Shaping a nanobody against a YCII-related domain

A tryptophan lies in a short loop between two helices of the target, a YCII-related domain-containing protein. Charged residues surround it, and beyond them are a partly nonpolar helix face and a strand. The binder was a nanobody, with three variable loops, CDR1 to CDR3, on a framework.

Target sequence: MGVTRAEEKTMKYLLLKHYRGAPASVNDIPMDRWEPDEVTAHVRYMNDFAARLEESGEYVDSRALSPSGTFVRSDGPGRPPVTDGPFPETKDLVAGWMLIDVDTYERALELAAELSEAPGAGGKPVREWLELRPLLGEPPTVTE

Starting binder: EVQLVESGGGLVQAGGSLRLSCVASGIDYILLFMAWYRQPPGNERDWVATIFDDKTRYADSVKGRFTVSRDNAKNTLYLQMNSLEPEDTATYYCWDPMNIIWGQGTLVTVSS

Here is the predicted structure of the unmutated complex.
Amino acid sequence: MGVTRAEEKTMKYLLLKHYRGAPASVNDIPMDRWEPDEVTAHVRYMNDFAARLEESGEYVDSRALSPSGTFVRSDGPGRPPVTDGPFPETKDLVAGWMLIDVDTYERALELAAELSEAPGAGGKPVREWLELRPLLGEPPTVTE
Amino acid sequence: EVQLVESGGGLVQAGGSLRLSCVASGIDYILLFMAWYRQPPGNERDWVATIFDDKTRYADSVKGRFTVSRDNAKNTLYLQMNSLEPEDTATYYCWDPMNIIWGQGTLVTVSS
């Protein structure tokens, strides 16, 4: 019997939203200024978007992330982690991510643009810049 | 499941103070965008205050009297209400617009 061919020519991308990313050119009112109903409308759009991608098999996972985080490094084997380094006051922290699994790069671009249409302040589309970053692939299977 | 539970309501005389709490429970819950609403007897639910991270906004009717804060270590949102007036009488709700979840409410009654 031959080796089972490795499956798949679908492509995985992260859609990344940033806290300090480029401002939206049309509706750049920050979320802290939105009415709670506008926040809910935004979230419902994202949930509907994710549900449609689940139906098409293009959704993998997503998460919103805290505006704060801890930077950690090793200080050597057996030593406590080092967390007292510089604080990234000006760094562009990830606010959220969605992992998609699509047939083509063009499809990934379409989905990113569609997510960018999520409603914001005044019920108008945010049209924020989203980062689309391809995954480098899965780790190879090791055989003995 | 995520749940929000308010507490701290009660009867208070006009000019008095109360501190309401909203405790969030559930797996990996973070209080990022939260709001307080109130529903006076026989009326619609009205927006009171919003907090996003460390930024707060207030309805004009409560500005200067009410303060929102949170304690992330306790997963708890607070509403400090000072200089209470009879018109503040309502059931107070915390609202998580990101998880689309209301609390059960806590009644505040301000007597003349």

Numbering runs sequentially along each chain rather than by an antibody scheme. Every structure and every effect on binding described here was computed, not measured. Substitutions always refer to the binder.

The first trial combined F52H, D53H and R57F in CDR2 with P97V in CDR3. F52 had rested on target M31 and D32, D53 on P67, and P97 on P36 and V39, with a backbone hydrogen bond to T40. R57 had touched target R33, hydrogen-bonded to the W34 backbone and paired with E35. When these substitutions went in, predicted affinity fell steeply. No reliable pose emerged, but phenylalanine could supply neither of arginine's polar interactions, one possible cause.

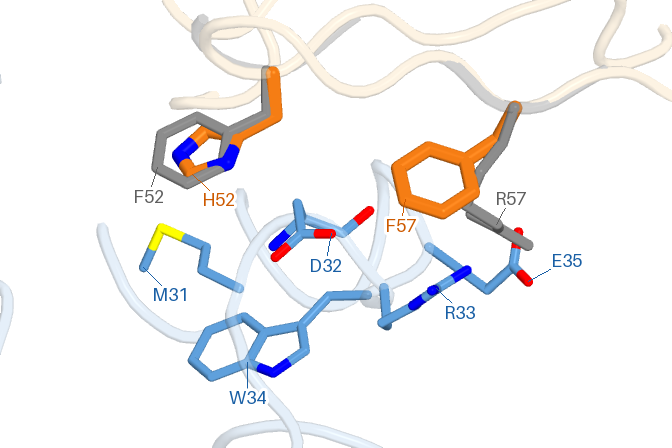
R57F and F52H overlaid on the earlier pose near target M31 to E35, with old side chains gray, new ones orange and target residues blue. Dashes in these pictures mark polar contacts in a single prediction; the description keeps to bonds found in a majority of the models.

The second trial, again from the start, made K55Y, R57N, P97T and M98F. K55 had formed a salt bridge with target D32, M98 had grazed V39 and V43, and R57 and P97 had the contacts just described. In this binder, the set reduced predicted binding. The pose shifted, with T97 on target V39, F98 brushing V43, and Y55 and N57 disengaged. Removing two positive charges beside an acidic patch probably hurt.

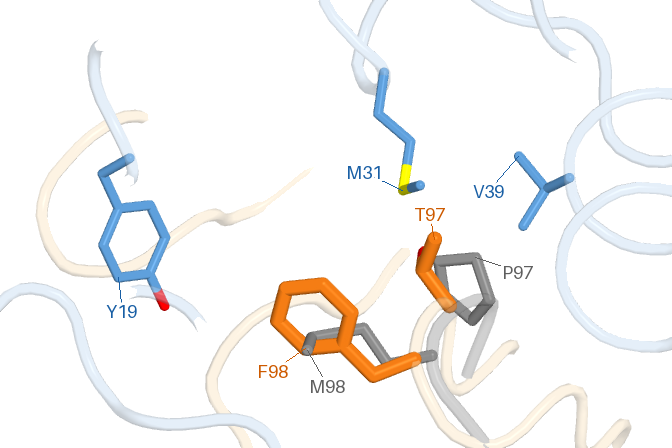
P97T and M98F in the new pose, with target Y19, M31 and V39.

The third trial made T50D and F52R in CDR2 and W95L and I100T in CDR3. T50 had skimmed target P36, F52 had covered M31 and D32, W95 had met T40, and I100 had touched T40, V43 and R44. With these in place, the binder was predicted to bind better, and it became the best design so far. In a shifted pose, R52 lay against target D32, L95 against V43, and T100 against V43 and M46, while D50 had no lasting partner. Framework Y37 gained a hydrogen bond to target T40. Smaller CDR3 side chains may have let the binder settle differently on the helix.

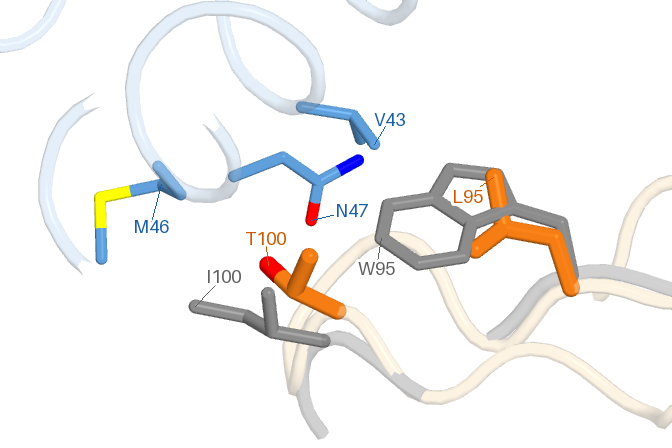
I100T and W95L in the new pose, with target V43, M46 and N47.

The fourth trial added D28R in CDR1, R57P, L95I and N99F. D28 had been free, R57 had held the target's W34 backbone and P36, L95 had touched V43, and N99 had touched A64. Bearing these substitutions, the binder was expected to bind far less strongly. It could not be placed with confidence. Proline cannot donate arginine's hydrogen bond and may also have distorted the binder's backbone.

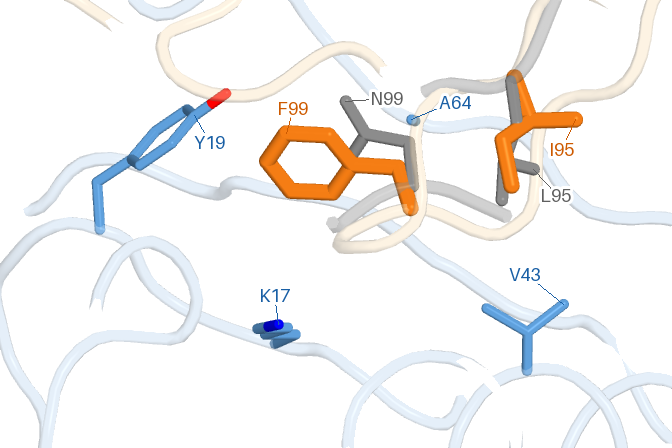
N99F and L95I overlaid on the earlier pose, with target K17, Y19, V43 and A64.

The fifth trial made D28N, I30T and F33Y in CDR1, plus D53E. D28 and I30 had no regular partners, F33 had touched target M31, D32 and V39, and D53 had sat close to the like-charged D32. When these went in, predicted affinity rose, and all four were carried forward. Y33 kept target M31 and D32, and the other three made no persistent contact. Moving a carboxylate away from D32 may have eased repulsion, though no substitution was tested alone.

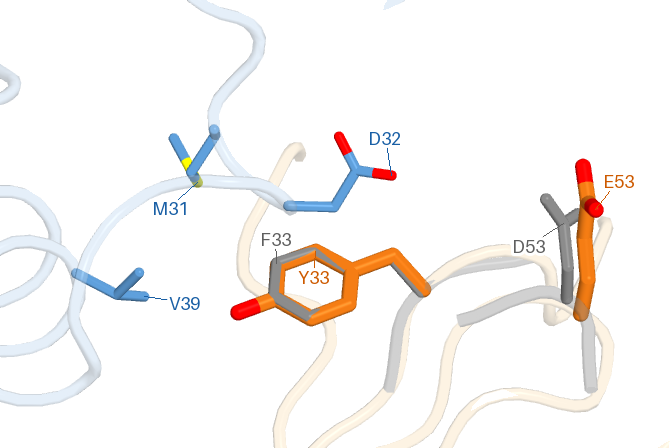
F33Y and D53E in the new pose, with target M31, D32 and V39.

The sixth trial paired R52S with P97V. R52 had by now formed a salt bridge with target D32, and P97 had rested on V39. In this binder, the pair boosted predicted binding, and both were kept. S52 hydrogen-bonded to target D32, while V97 lightly touched M31, V39 and V43. Binder K55 gained a hydrogen bond to the D32 backbone and binder M98 reached target M31, although binder D54 came near D32's like charge. The small serine may have let CDR2 sit closer. P97V had also been in the first trial, a reminder that a group's outcome does not judge each member.

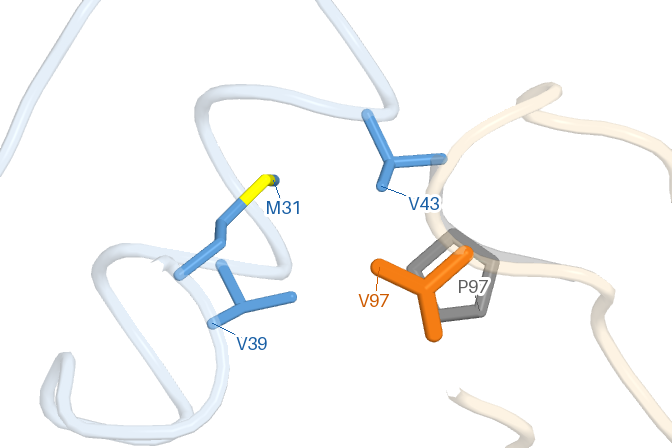
P97V beside target M31, V39 and V43.

The seventh trial made L32S, R57Y, M98F and T100R. L32 had grazed target S66 and P67, R57 had held W34 and P36, and M98 had touched M31. T100 had met target V43 and M46, its backbone bonding to N47. With these in place, predicted binding was far worse, and the pose was uncertain. Losing R57, or placing a long charged side chain against the nonpolar helix face, could have been responsible.

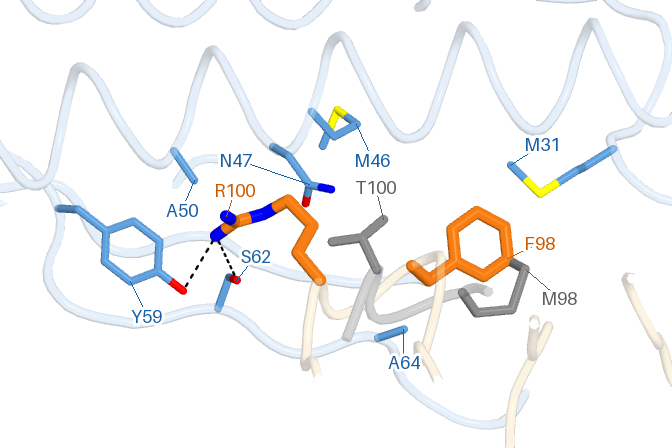
T100R and M98F, with target residues including M31, M46 and N47.

The eighth trial made Y33I, K55S, R57W and M98E. Y33 had covered target M31 and D32, K55 had held the D32 backbone, R57 the W34 backbone, and M98 had met M31. Bearing these, the binder was predicted to bind much less strongly. No dependable pose was found, perhaps because both long backbone-binding side chains went at once.

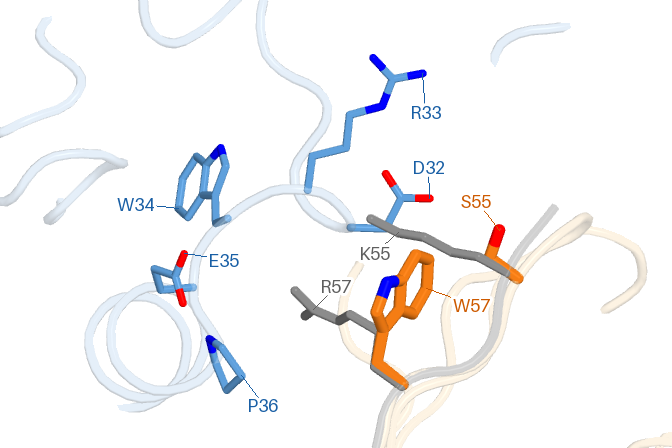
R57W and K55S overlaid on the earlier pose, with target D32 to P36.

The ninth trial paired S52L with M98V. S52 had hydrogen-bonded to target D32, and M98 had leaned on M31. When the pair went in, predicted affinity fell sharply. L52 still touched target D32 but could not hydrogen-bond to it, and V98 met A64 instead of M31. Binder Y33 lost its contact with D32 and K55 its backbone bond there, suggesting that the whole grip on this aspartate had loosened.

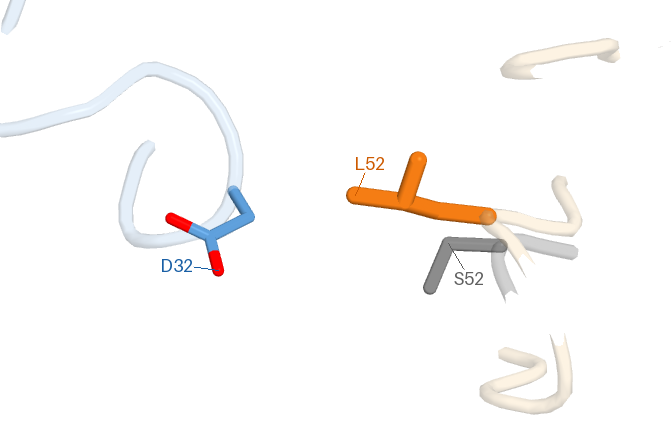
S52L beside target D32.

The tenth trial made Y33L, L95I, N99D and T100I. Y33 had touched target M31 and D32, L95 had touched V43, N99 had bonded to the A64 backbone, and T100 had met V43, M46 and N47. In this binder, the set reduced predicted binding. The nonpolar contacts persisted, and D99 added a salt bridge with target R63. However, the bonds from position 100 to target N47 and from K55 to the D32 backbone disappeared, which may have outweighed that gain.

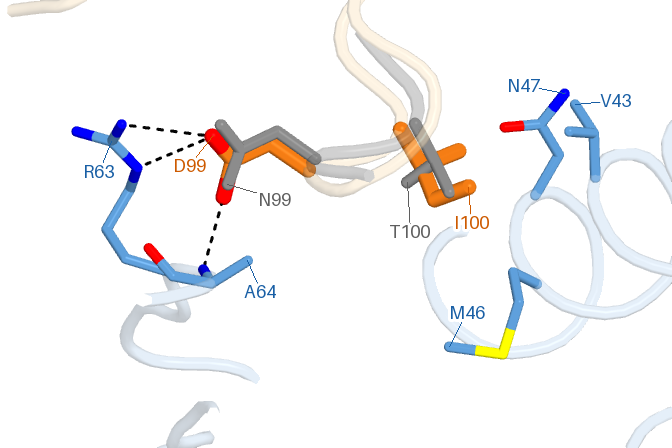
T100I and N99D, with target V43, M46, N47, R63 and A64.

The eleventh trial made S52T, K55R, L95K and V97I. S52 and K55 had held target D32, L95 had rested on V43, and V97 had brushed M31, V39 and V43. With these in place, the binder was expected to bind far worse, and its placement was unreliable. Three substitutions were conservative, so a lysine charge against target V43 was a natural suspect, though tight spacing near D32 could also have mattered.

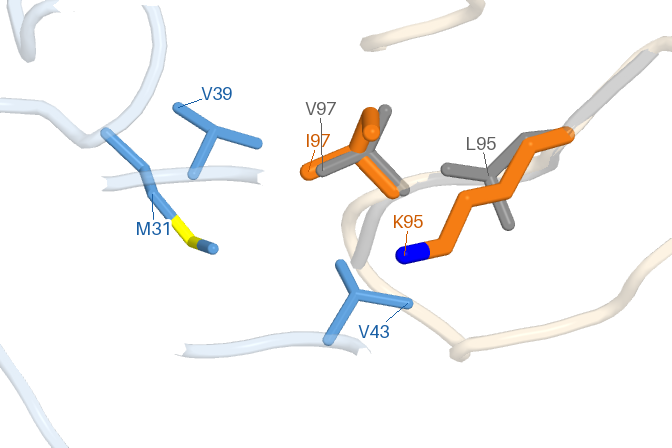
V97I and L95K overlaid on the earlier pose, with target M31, V39 and V43.

The twelfth trial paired K55E with R57F. K55 had bonded to the target's D32 backbone while lying near the like-charged R33, and R57 had held W34 and P36. Bearing this pair, the binder was predicted to bind far less strongly. E55 formed a salt bridge with target R33, but F57 only skimmed D32, and binder S52 lost D32 altogether. A new charge pair apparently could not replace the hydrogen bonds along this stretch.

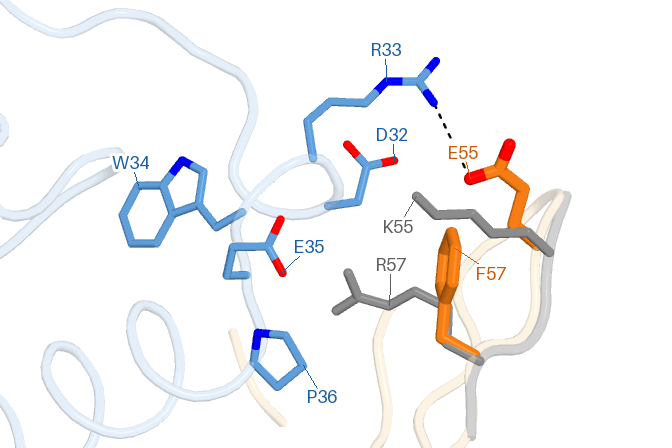
R57F and K55E, with target D32 to P36.

The thirteenth trial made K55S, R57Y, L95Q and T100W. K55 and R57 had held the target backbone at D32 and W34, while L95 and T100 had shared V43. When these went in, predicted affinity dropped steeply. No trustworthy pose remained, plausibly because both sides of the interface were disturbed together.

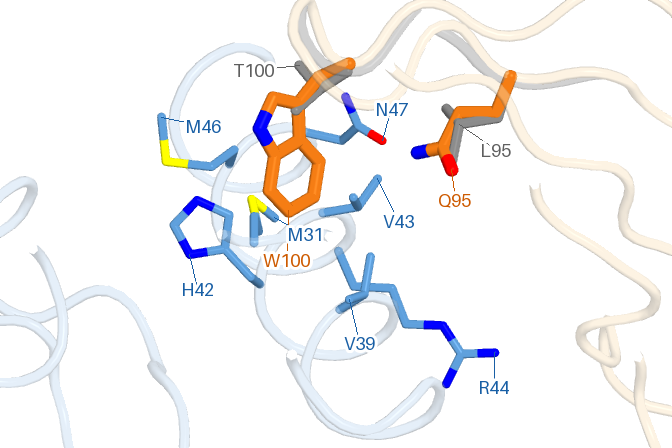
T100W and L95Q overlaid on the earlier pose, with target residues including V43, M46 and N47.

The fourteenth trial paired M98L with T100F. M98 had touched target M31, and T100 had met V43, M46 and N47. In this binder, the pair left predicted binding about the same and was not adopted. L98 grazed target M31 and A64, while F100 kept threonine's contacts, including the backbone bond, and added H42. Position 100 apparently had room for a ring, whose gain may have offset a looser fit at 98.

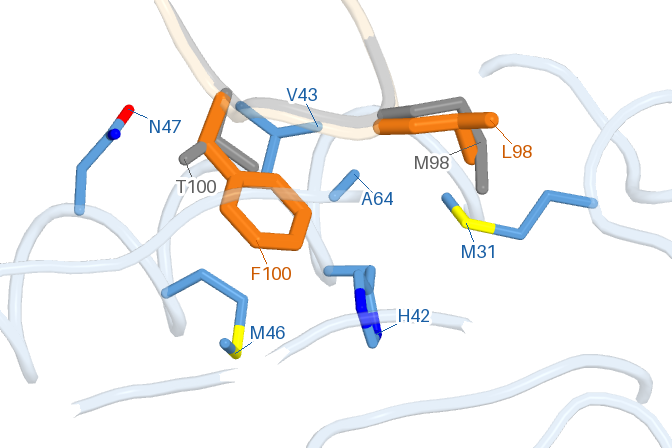
T100F and M98L, with target M31, H42, V43, M46, N47 and A64.

The fifteenth trial made L32E, M98I, N99W and T100Y. L32 had skimmed target S66 and P67, M98 had touched M31, N99 had bonded to the A64 backbone, and T100 had lain along the helix. With these in place, predicted binding was worse. Y100 added a hydrogen bond to target H42, but E32 and I98 were disengaged, and W99 touched A64 and A95 without the backbone bond. Those losses probably dominated.

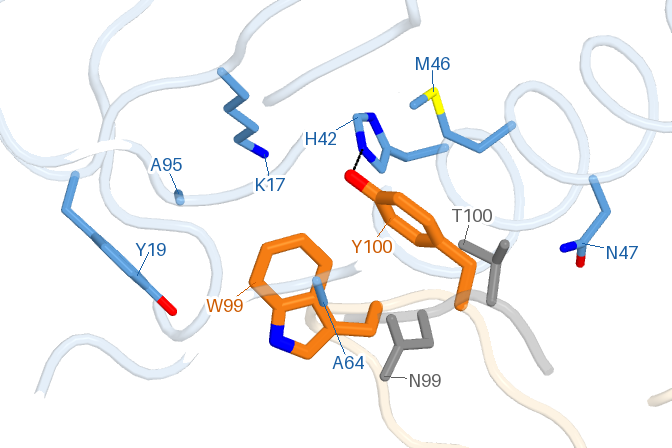
T100Y and N99W, with target residues including H42, M46, N47, A64 and A95.

The sixteenth trial made Y33F, L95F, V97S and T100R. Y33 had touched target M31 and D32, and L95, V97 and T100 had clustered around V43. Bearing these, the binder was expected to bind far less strongly. With no convincing pose the cause was unclear, though added bulk and polarity may have spoiled that cluster.

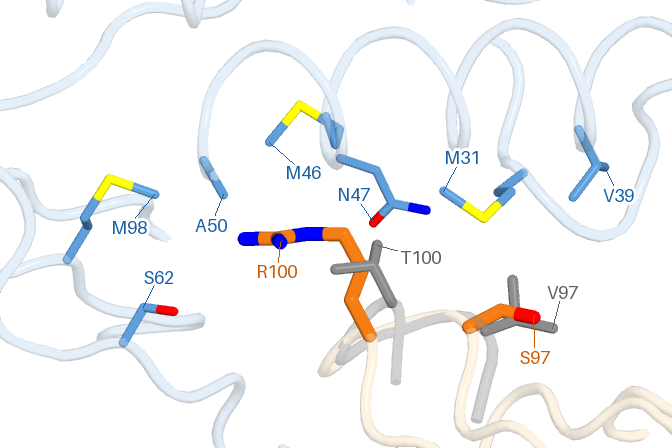
T100R and V97S, with target residues including M31, V39, M46 and N47.

The best design overall came from the sixth trial. It carried D28N, I30T, F33Y, T50D, F52S, D53E, W95L, P97V and I100T, and was predicted to bind far better than the start, with a confidently modelled interface.

Final binder: EVQLVESGGGLVQAGGSLRLSCVASGINYTLLYMAWYRQPPGNERDWVADISEDKTRYADSVKGRFTVSRDNAKNTLYLQMNSLEPEDTATYYCLDVMNTIWGQGTLVTVSS

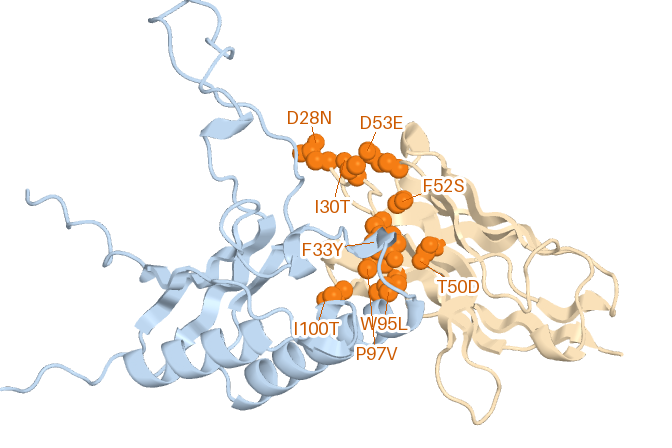
The final complex, with the target pale blue, the binder pale orange and substituted side chains as orange spheres.

Around target M31 to P36, the predictions favored a small hydrogen-bonding serine at binder position 52, a tyrosine at 33, and the long donors K55 and R57 reaching the target backbone. Every variant replacing K55 or R57 fared worse, although always alongside other substitutions.

Toward the helix and strand, they favored leucine at binder position 95 against target V43, methionine at 98 against M31, and asparagine at 99 for the A64 backbone. Position 100 suited threonine, or possibly phenylalanine, with its backbone bond to target N47 intact. Framework Y37, E44 and W102 added polar contacts with target T40, R44 and N47. The predictions argued against positive charges at 95 or 100, leucine at 52, and giving up backbone hydrogen bonds for a new salt bridge.